The target is a thioredoxin family protein from Glutamicibacter.

Target sequence: MKLVLQYFAGCPNWQELEELVLAIMAERNDLELRTQAIATAEEAVEHEFRGSPTLLVDGNDPFASHDAEIGFYCRLYATPSGLAGSPSIEQLRQALAQA

Starting nanobody, numbered sequentially along the chain: EVQLVESGGGLVQPGGSLRLSCAASGFTFGSYWMSWVRQAPGKGLEWIGRINDDGYTLYNPSLKSLVTISRDNSKNTLYLQMNSLRAEDTATYYCARSDPRESIIRLDLDEFDYWGQGTTVTVSS

Backbone model:
Amino acid sequence: MKLVLQYFAGCPNWQELEELVLAIMAERNDLELRTQAIATAEEAVEHEFRGSPTLLVDGNDPFASHDAEIGFYCRLYATPSGLAGSPSIEQLRQALAQA
Amino acid sequence: EVQLVESGGGLVQPGGSLRLSCAASGFTFGSYWMSWVRQAPGKGLEWIGRINDDGYTLYNPSLKSLVTISRDNSKNTLYLQMNSLRAEDTATYYCARSDPRESIIRLDLDEFDYWGQGTTVTVSS
Repeated sequence: MKLVLQYFAGCPNWQELEELVLAIMAERNDLELRTQAIATAEEAVEHEFRGSPTLLVDGNDPFASHDAEIGFYCRLYATPSGLAGSPSIEQLRQALAQA
Repeated sequence: EVQLVESGGGLVQPGGSLRLSCAASGFTFGSYWMSWVRQAPGKGLEWIGRINDDGYTLYNPSLKSLVTISRDNSKNTLYLQMNSLRAEDTATYYCARSDPRESIIRLDLDEFDYWGQGTTVTVSS
């Protein structure tokens, strides 16, 4: 399973997401994580970037919603404890579990 | 020409400490992410951790209590501090460079763009 963490440096929330993904990777041997810096609005369109951080799972965003827009911005996630800069570890485990 | 040269390896007793260095040249050191990786005899590669260009560190969860990564950009040097060493920490230790634009984390690392020659650490009573 190939994971891509898309980010831009102005939004540091990707660091928490990276740490959570790494914790899950320590429990499994089938995951590869790549980080991809998005530097411009043009790159955001080119890569269909939905804000920082974005996690793609085999090329798909498991947290995309109807209102998630491609753009160069700091992304927020709805979690059980409210709005946060990254999904919870439980949300990540569920997104990576593939039924 | 990019060069990474590790040093500071040697023989150390169990429970001891050791600091490894990696001297970098041929590139703008402060602009790159740097990693430490190790390989025990007869085993695969194990990623130890990464330090970003701004000093933020990320560690392999299994090694987090053992190691500290730091950098001195004025000296173009990457450091690995290891404490409470055990026999299973016997390995060749490598520094590696990755591009902040694109980086890979895997338990069996094989996709860094430049590697050092390695320095050998032996932990033996």

All structures and binding effects here are computed rather than measured, and may be mistaken.

## Variant 1: R101D and S103I

The CDR3 mutations R101D and S103I together rank lower than the starting design, which remains the template. In the template, R101 forms a main-chain hydrogen bond with target A37, and S103 is hydrogen-bonded to T35 on the same target strand. The variant cannot be placed reliably on the target. Either the charge reversal or the bulkier isoleucine could disturb this strand pairing, but their effects cannot be separated.

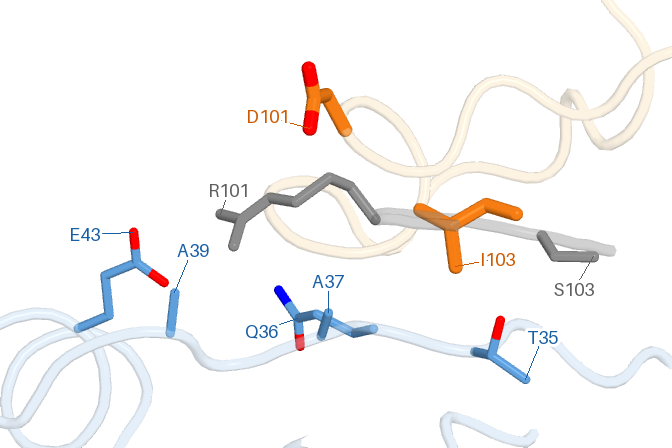
R101D and S103I laid onto the earlier design's pose near target T35, A37 and E43, with old side chains gray, new ones orange and target residues blue. Each close-up shows one of several predicted models, with close polar atoms joined by dashes; a bond that most other predictions lack is treated as absent in the text.

## Variant 2: S103E

S103E alone leaves the modelled interaction essentially unchanged and is not carried forward. Glutamate keeps the hydrogen bonds that serine makes with target T35. These rely on backbone atoms, which may explain why a longer, charged side chain is tolerated.

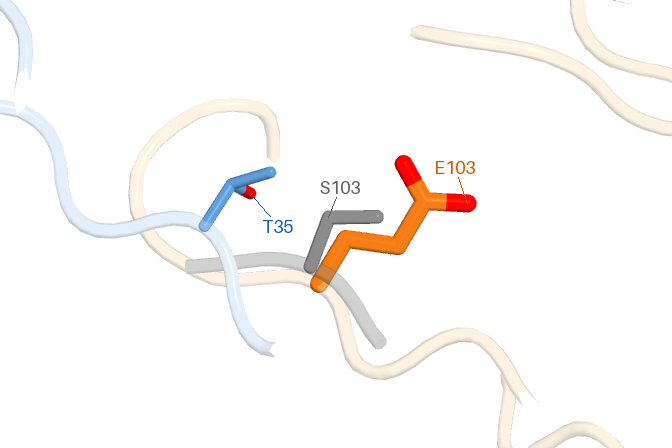
S103E beside target T35.

## Variant 3: L58Y

With L58Y in CDR2, the nanobody is less likely to bind, by the model. Leucine lies against E18, E19 and L22 on a target helix, whereas the tyrosine variant has no dependable predicted placement. The larger ring probably fits poorly against this helix, and the template keeps L58.

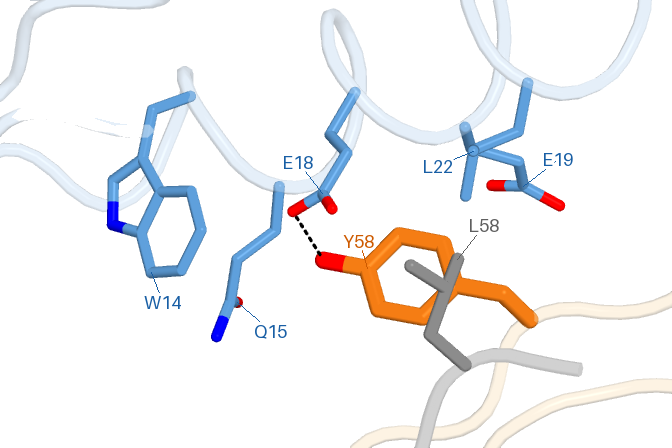
L58Y with target W14, Q15, E18, E19 and L22.

## Variant 4: Y59V

The neighboring CDR2 mutation Y59V is computed to be favorable, and this variant becomes the template. Tyrosine and valine both only graze target L22, so direct contacts do not explain the gain. An indirect effect on how CDR2 sits is possible.

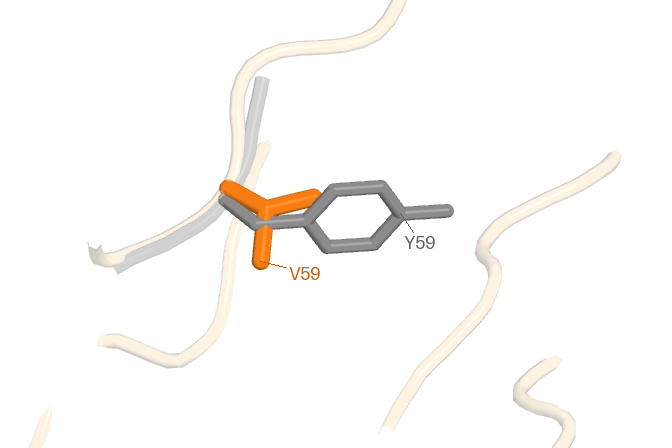
Y59V, with no target residue near enough to be drawn.

## Variant 5: R50Y

R50Y, also in CDR2, comes out far behind in the prediction and is dropped. Arginine forms a salt bridge with target E18, and with tyrosine the model finds no convincing complex. A neutral ring cannot supply that charge pairing, which suggests that a positive group facing this acidic helix is an important anchor.

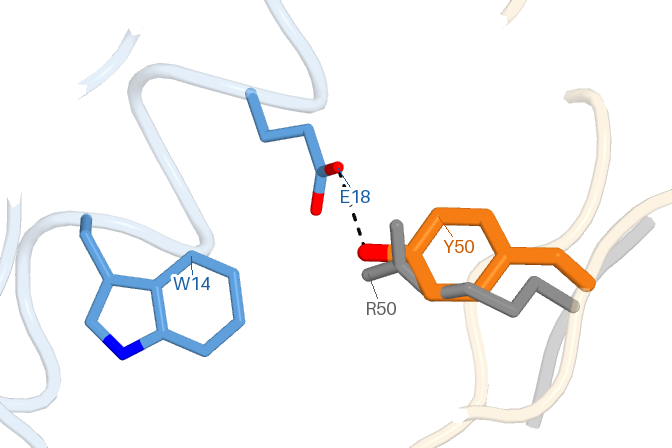
R50Y near target W14 and E18.

## Variant 6: I104V

The CDR3 variant I104V ranks level with the template, which retains isoleucine. Both side chains rest against E32 and R34 on the target strand. Valine is likewise hydrophobic and branched next to the backbone, so isoleucine's extra carbon appears to add little.

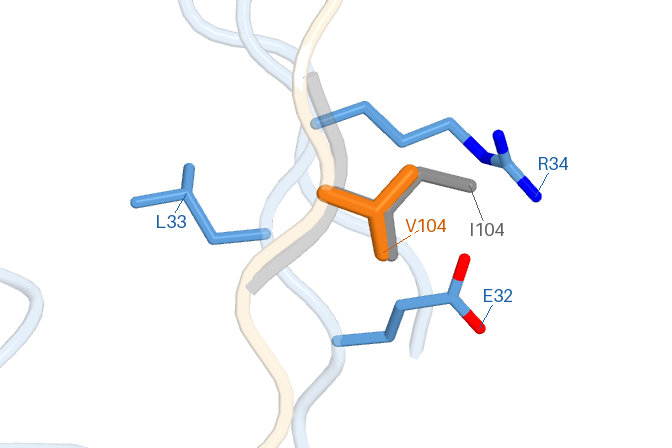
I104V alongside target E32, L33 and R34.

## Variant 7: S103E and D110G

When S103E and D110G are combined in CDR3, the modelled interaction gets stronger, and both enter the template. E103 keeps the main-chain pairing with target T35, but loses serine's additional hydrogen bond there and brings a negative charge close to target E18. Binder position 110 makes no persistent contact before or after.

These contacts do not account for the gain. The neutral result for S103E on the earlier template hints at a role for glycine, perhaps through loop flexibility or removal of a charge, but D110G is not tested alone.

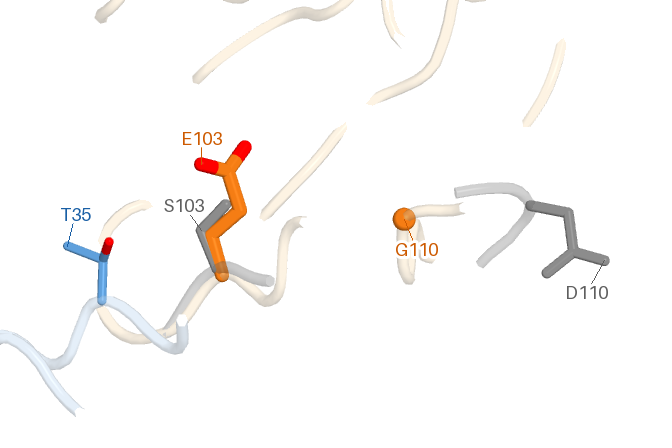
The S103E and D110G variant, shown with target T35.

## Variant 8: L107D

L107D in CDR3 is computed to be strongly unfavorable, so leucine stays. L107 covers a nonpolar patch formed by L22, M25 and A26 on the target helix, while the aspartate variant settles into no reliable pose. Burying a carboxylate there would strip it of water without offering an opposite charge, a likely reason for the loss.

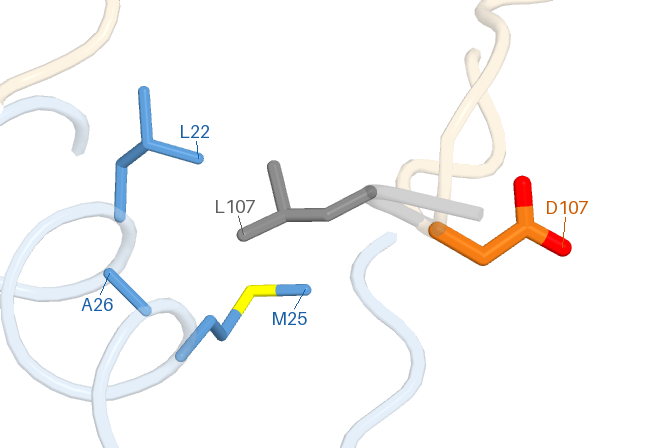
L107D facing target L22, M25 and A26.

## Variant 9: V59Y

V59Y restores the starting CDR2 residue and ranks far lower than the template. Valine has only marginal contact with target L22, yet with tyrosine the placement of the nanobody becomes uncertain. The contacts again offer no explanation, but the preference for valine holds in both backgrounds, and V59 is retained.

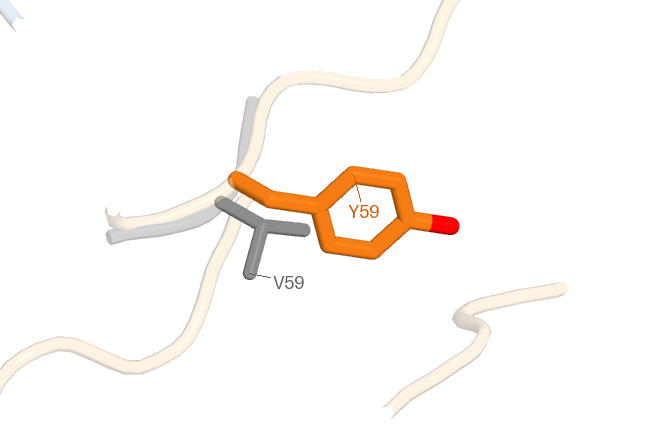
V59Y, with no target residue within drawing distance.

## Variant 10: E103T

By the model, E103T makes the nanobody much less likely to bind, and it is not adopted. Threonine preserves the CDR3 main-chain bond to target T35 and adds another hydrogen bond to it, while binder W33 loses its contact with T35. That loss may contribute, although the starting design also lacks this contact, so the size of the drop is not well explained. An added hydrogen bond does not guarantee a better prediction.

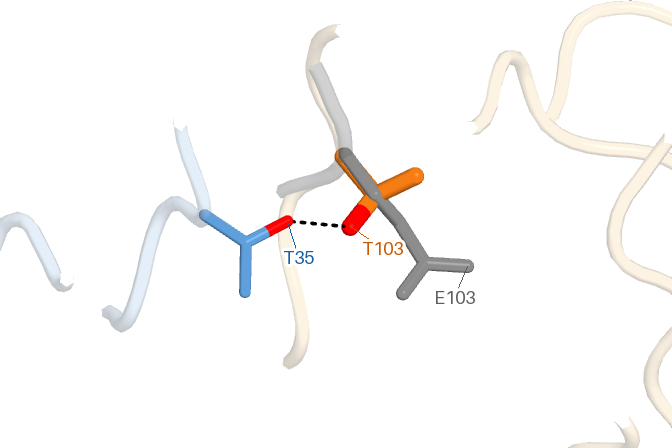
E103T next to target T35.

## Variant 11: E102Y and L107Y

The CDR3 pair E102Y and L107Y comes out far behind in the prediction, leaving the template unchanged. E102 lies along target R34 and forms a salt bridge with it, and L107 meets target L22, M25 and A26. No trustworthy complex emerges for the variant. Losing the charge pair, crowding the nonpolar patch, or both could be responsible.

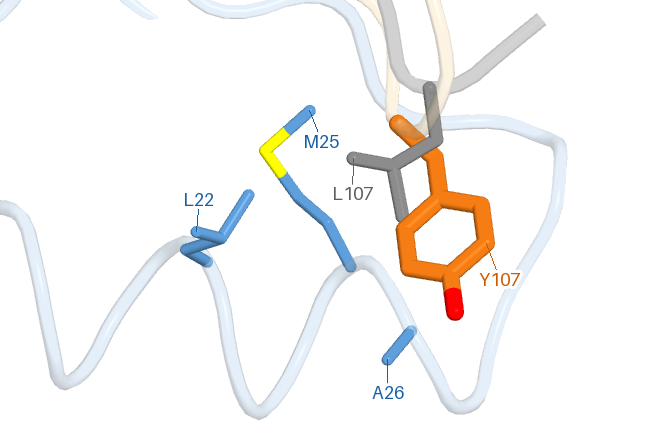
L107Y with target L22, M25 and A26.

## Variant 12: I105F

With I105F in CDR3, the modelled interaction gets much weaker, and isoleucine is kept. Phenylalanine maintains the main-chain hydrogen bond to target L33 and adds side-chain contact with target L22 and L33, so the contacts alone do not explain the result. One possibility is that the rigid ring fits between the target's helix and strand only by straining the binder loop.

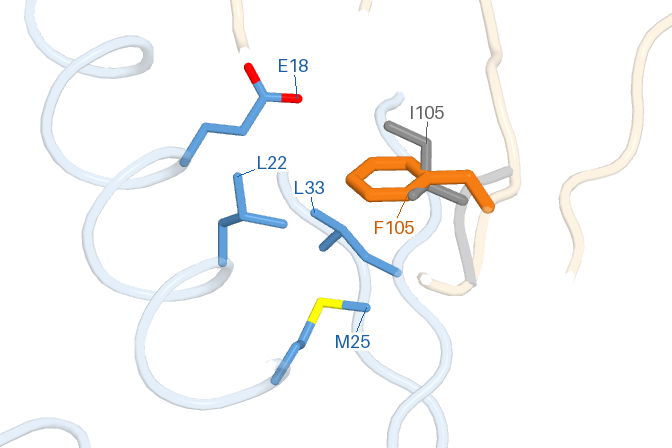
I105F among target E18, L22, M25 and L33.

## Variant 13: R101N

R101N ranks lower and is set aside. The main-chain hydrogen bond from this CDR3 position to target A37 disappears, and asparagine merely brushes target T35 and A37. Although that bond belongs to the backbone, the long, positive arginine side chain may help hold it in place, a reading consistent with the earlier variant containing R101D.

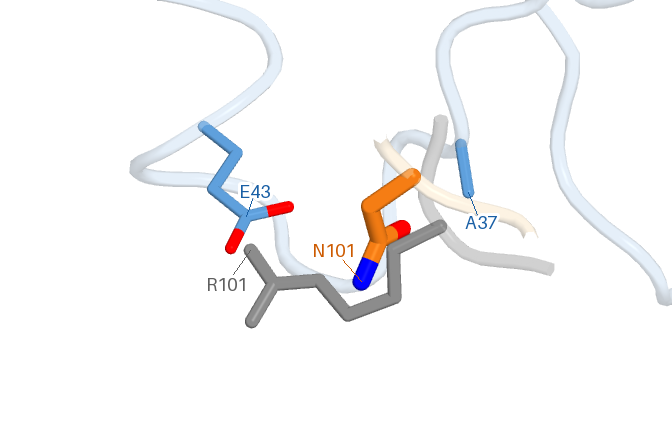
R101N near target A37 and E43.

## Variant 14: W33M

The CDR1 mutation W33M is computed to be unfavorable, and the template keeps tryptophan. W33 presses against target Y7, W14 and T35, whereas methionine only skims Y7 and W14. The hydrogen bond from the backbone of binder P100 to target Y7 is also lost. Binder R101 and E103 gain hydrogen bonds to target A37 and T35, respectively, but these apparently cannot replace the broad aromatic surface.

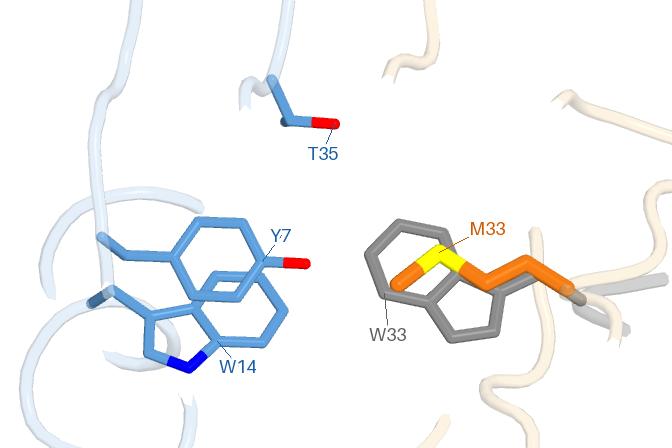
W33M with target Y7, W14 and T35.

## Variant 15: L107Q

The L107Q variant is far less likely to bind, by the model, and is not kept. Leucine's contact with target L22, M25 and A26 gives way to a poorly defined complex. Glutamine is uncharged, so the earlier result with aspartate probably reflects more than charge. This CDR3 position appears to need a nonpolar side chain of about leucine's size.

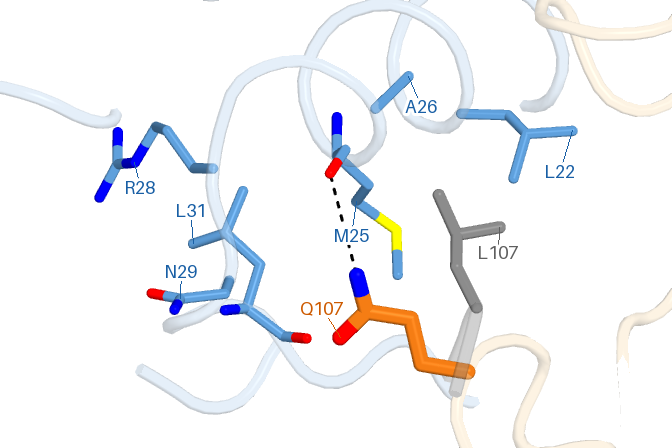
L107Q near target L22, M25, A26 and neighboring residues.

## Variant 16: R106H

R106H in CDR3 ranks far lower, so arginine remains. R106 lies against target E32, while histidine instead contacts target L22 and L33 and forms the main-chain bond to L33 that I105 makes in the template. Binder I104 now pairs with target T35, suggesting that the loop has slipped along the strand by a residue.

Binder R101 loses its bond to target A37, and binder W33 and E102 lose their packing against target T35 and R34, respectively. A new hydrogen bond from binder N52 to target Q15 and a salt bridge from binder K64 to target E19 do not appear to compensate.

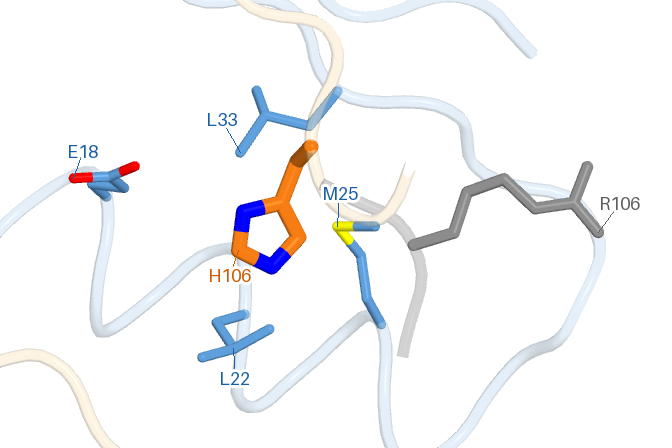
R106H with the old binder laid onto the new pose, near target E18, L22, M25 and L33.

## Variant 17: L109G

L109G comes out ahead in the prediction and joins the template. Neither leucine nor glycine at this CDR3 position makes lasting contact with the target, but binder R106 gains a salt bridge with target E32. Glycine permits backbone angles that other residues disfavor, so it may let the loop present R106 more effectively.

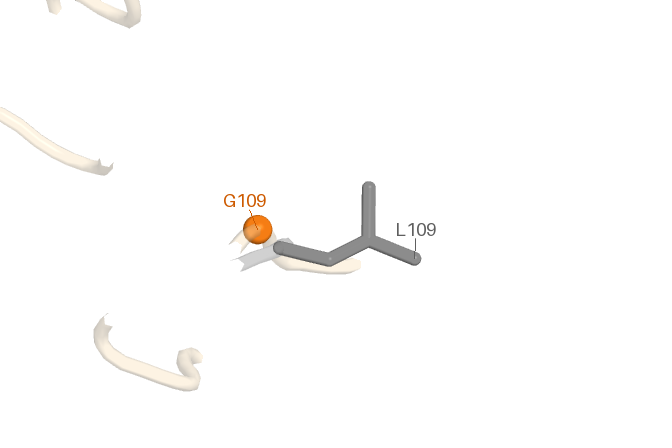
L109G, with no target residue close enough to show.

## Variant 18: R101M

R101M weakens the modelled interaction and is not carried forward. In the current template, R101 has both its main-chain bond to target A37 and a salt bridge with target E43. Methionine keeps the bond and rests against A37, but cannot pair with E43. Length alone therefore seems insufficient, and loss of the positive charge is common to all replacements tried here.

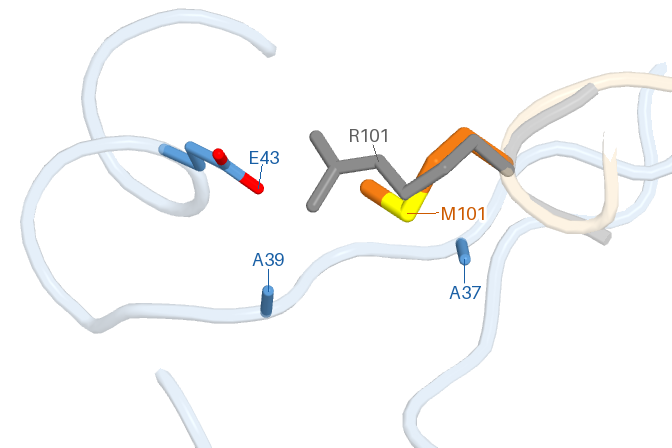
R101M beside target A37, A39 and E43.

## The final design and what the predictions favor

The best design overall is variant 17, which carries Y59V, S103E, L109G and D110G. It ranks far higher than the start, and its interface is predicted with moderate confidence.

Final sequence: EVQLVESGGGLVQPGGSLRLSCAASGFTFGSYWMSWVRQAPGKGLEWIGRINDDGYTLVNPSLKSLVTISRDNSKNTLYLQMNSLRAEDTATYYCARSDPREEIIRLDGGEFDYWGQGTTVTVSS

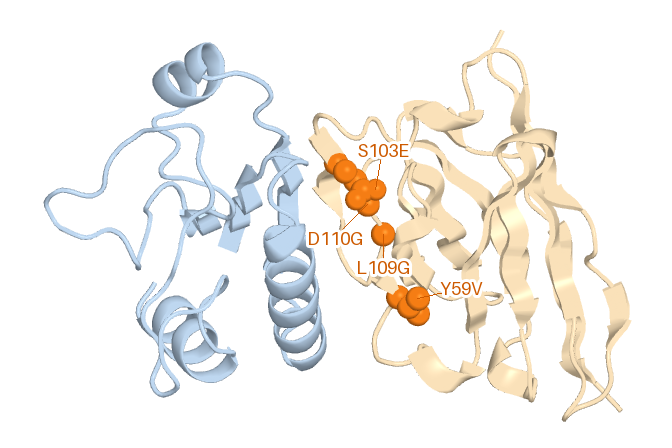
The whole final complex, with the target pale blue, the binder pale orange and side chains that differ from the start as orange spheres.

The predictions favor a binder that pairs its CDR3 backbone with the target strand while covering the adjacent helix. Binder R101, E103 and I105 set the pairing with target A37, T35 and L33. On the helix, medium-sized aliphatic side chains are preferred: binder L107 against target M25 and A26, and L58 against target E18, E19 and L22. A large aromatic at binder position 33 suits target Y7 and W14. Binder W47, Y56 and P61 also contact the helix, but are not varied.

Complementary charges surround these contacts. Arginines at binder positions 50, 101 and 106 pair with target E18, E43 and E32, and every variant replacing one ranks lower. Binder E102 and K64 pair with target R34 and E19, though neither is tested alone. Position 104 of the binder accepts isoleucine or valine. Outside the main contacts, the model prefers V59 and a CDR3 with G109 and G110, the latter assessed only together with E103.

The predictions argue against polar residues at binder position 107, aromatic rings at 58, 59 or 105, and threonine at 103. They also disfavor changes that appear to shift the strand pairing, even when new contacts form.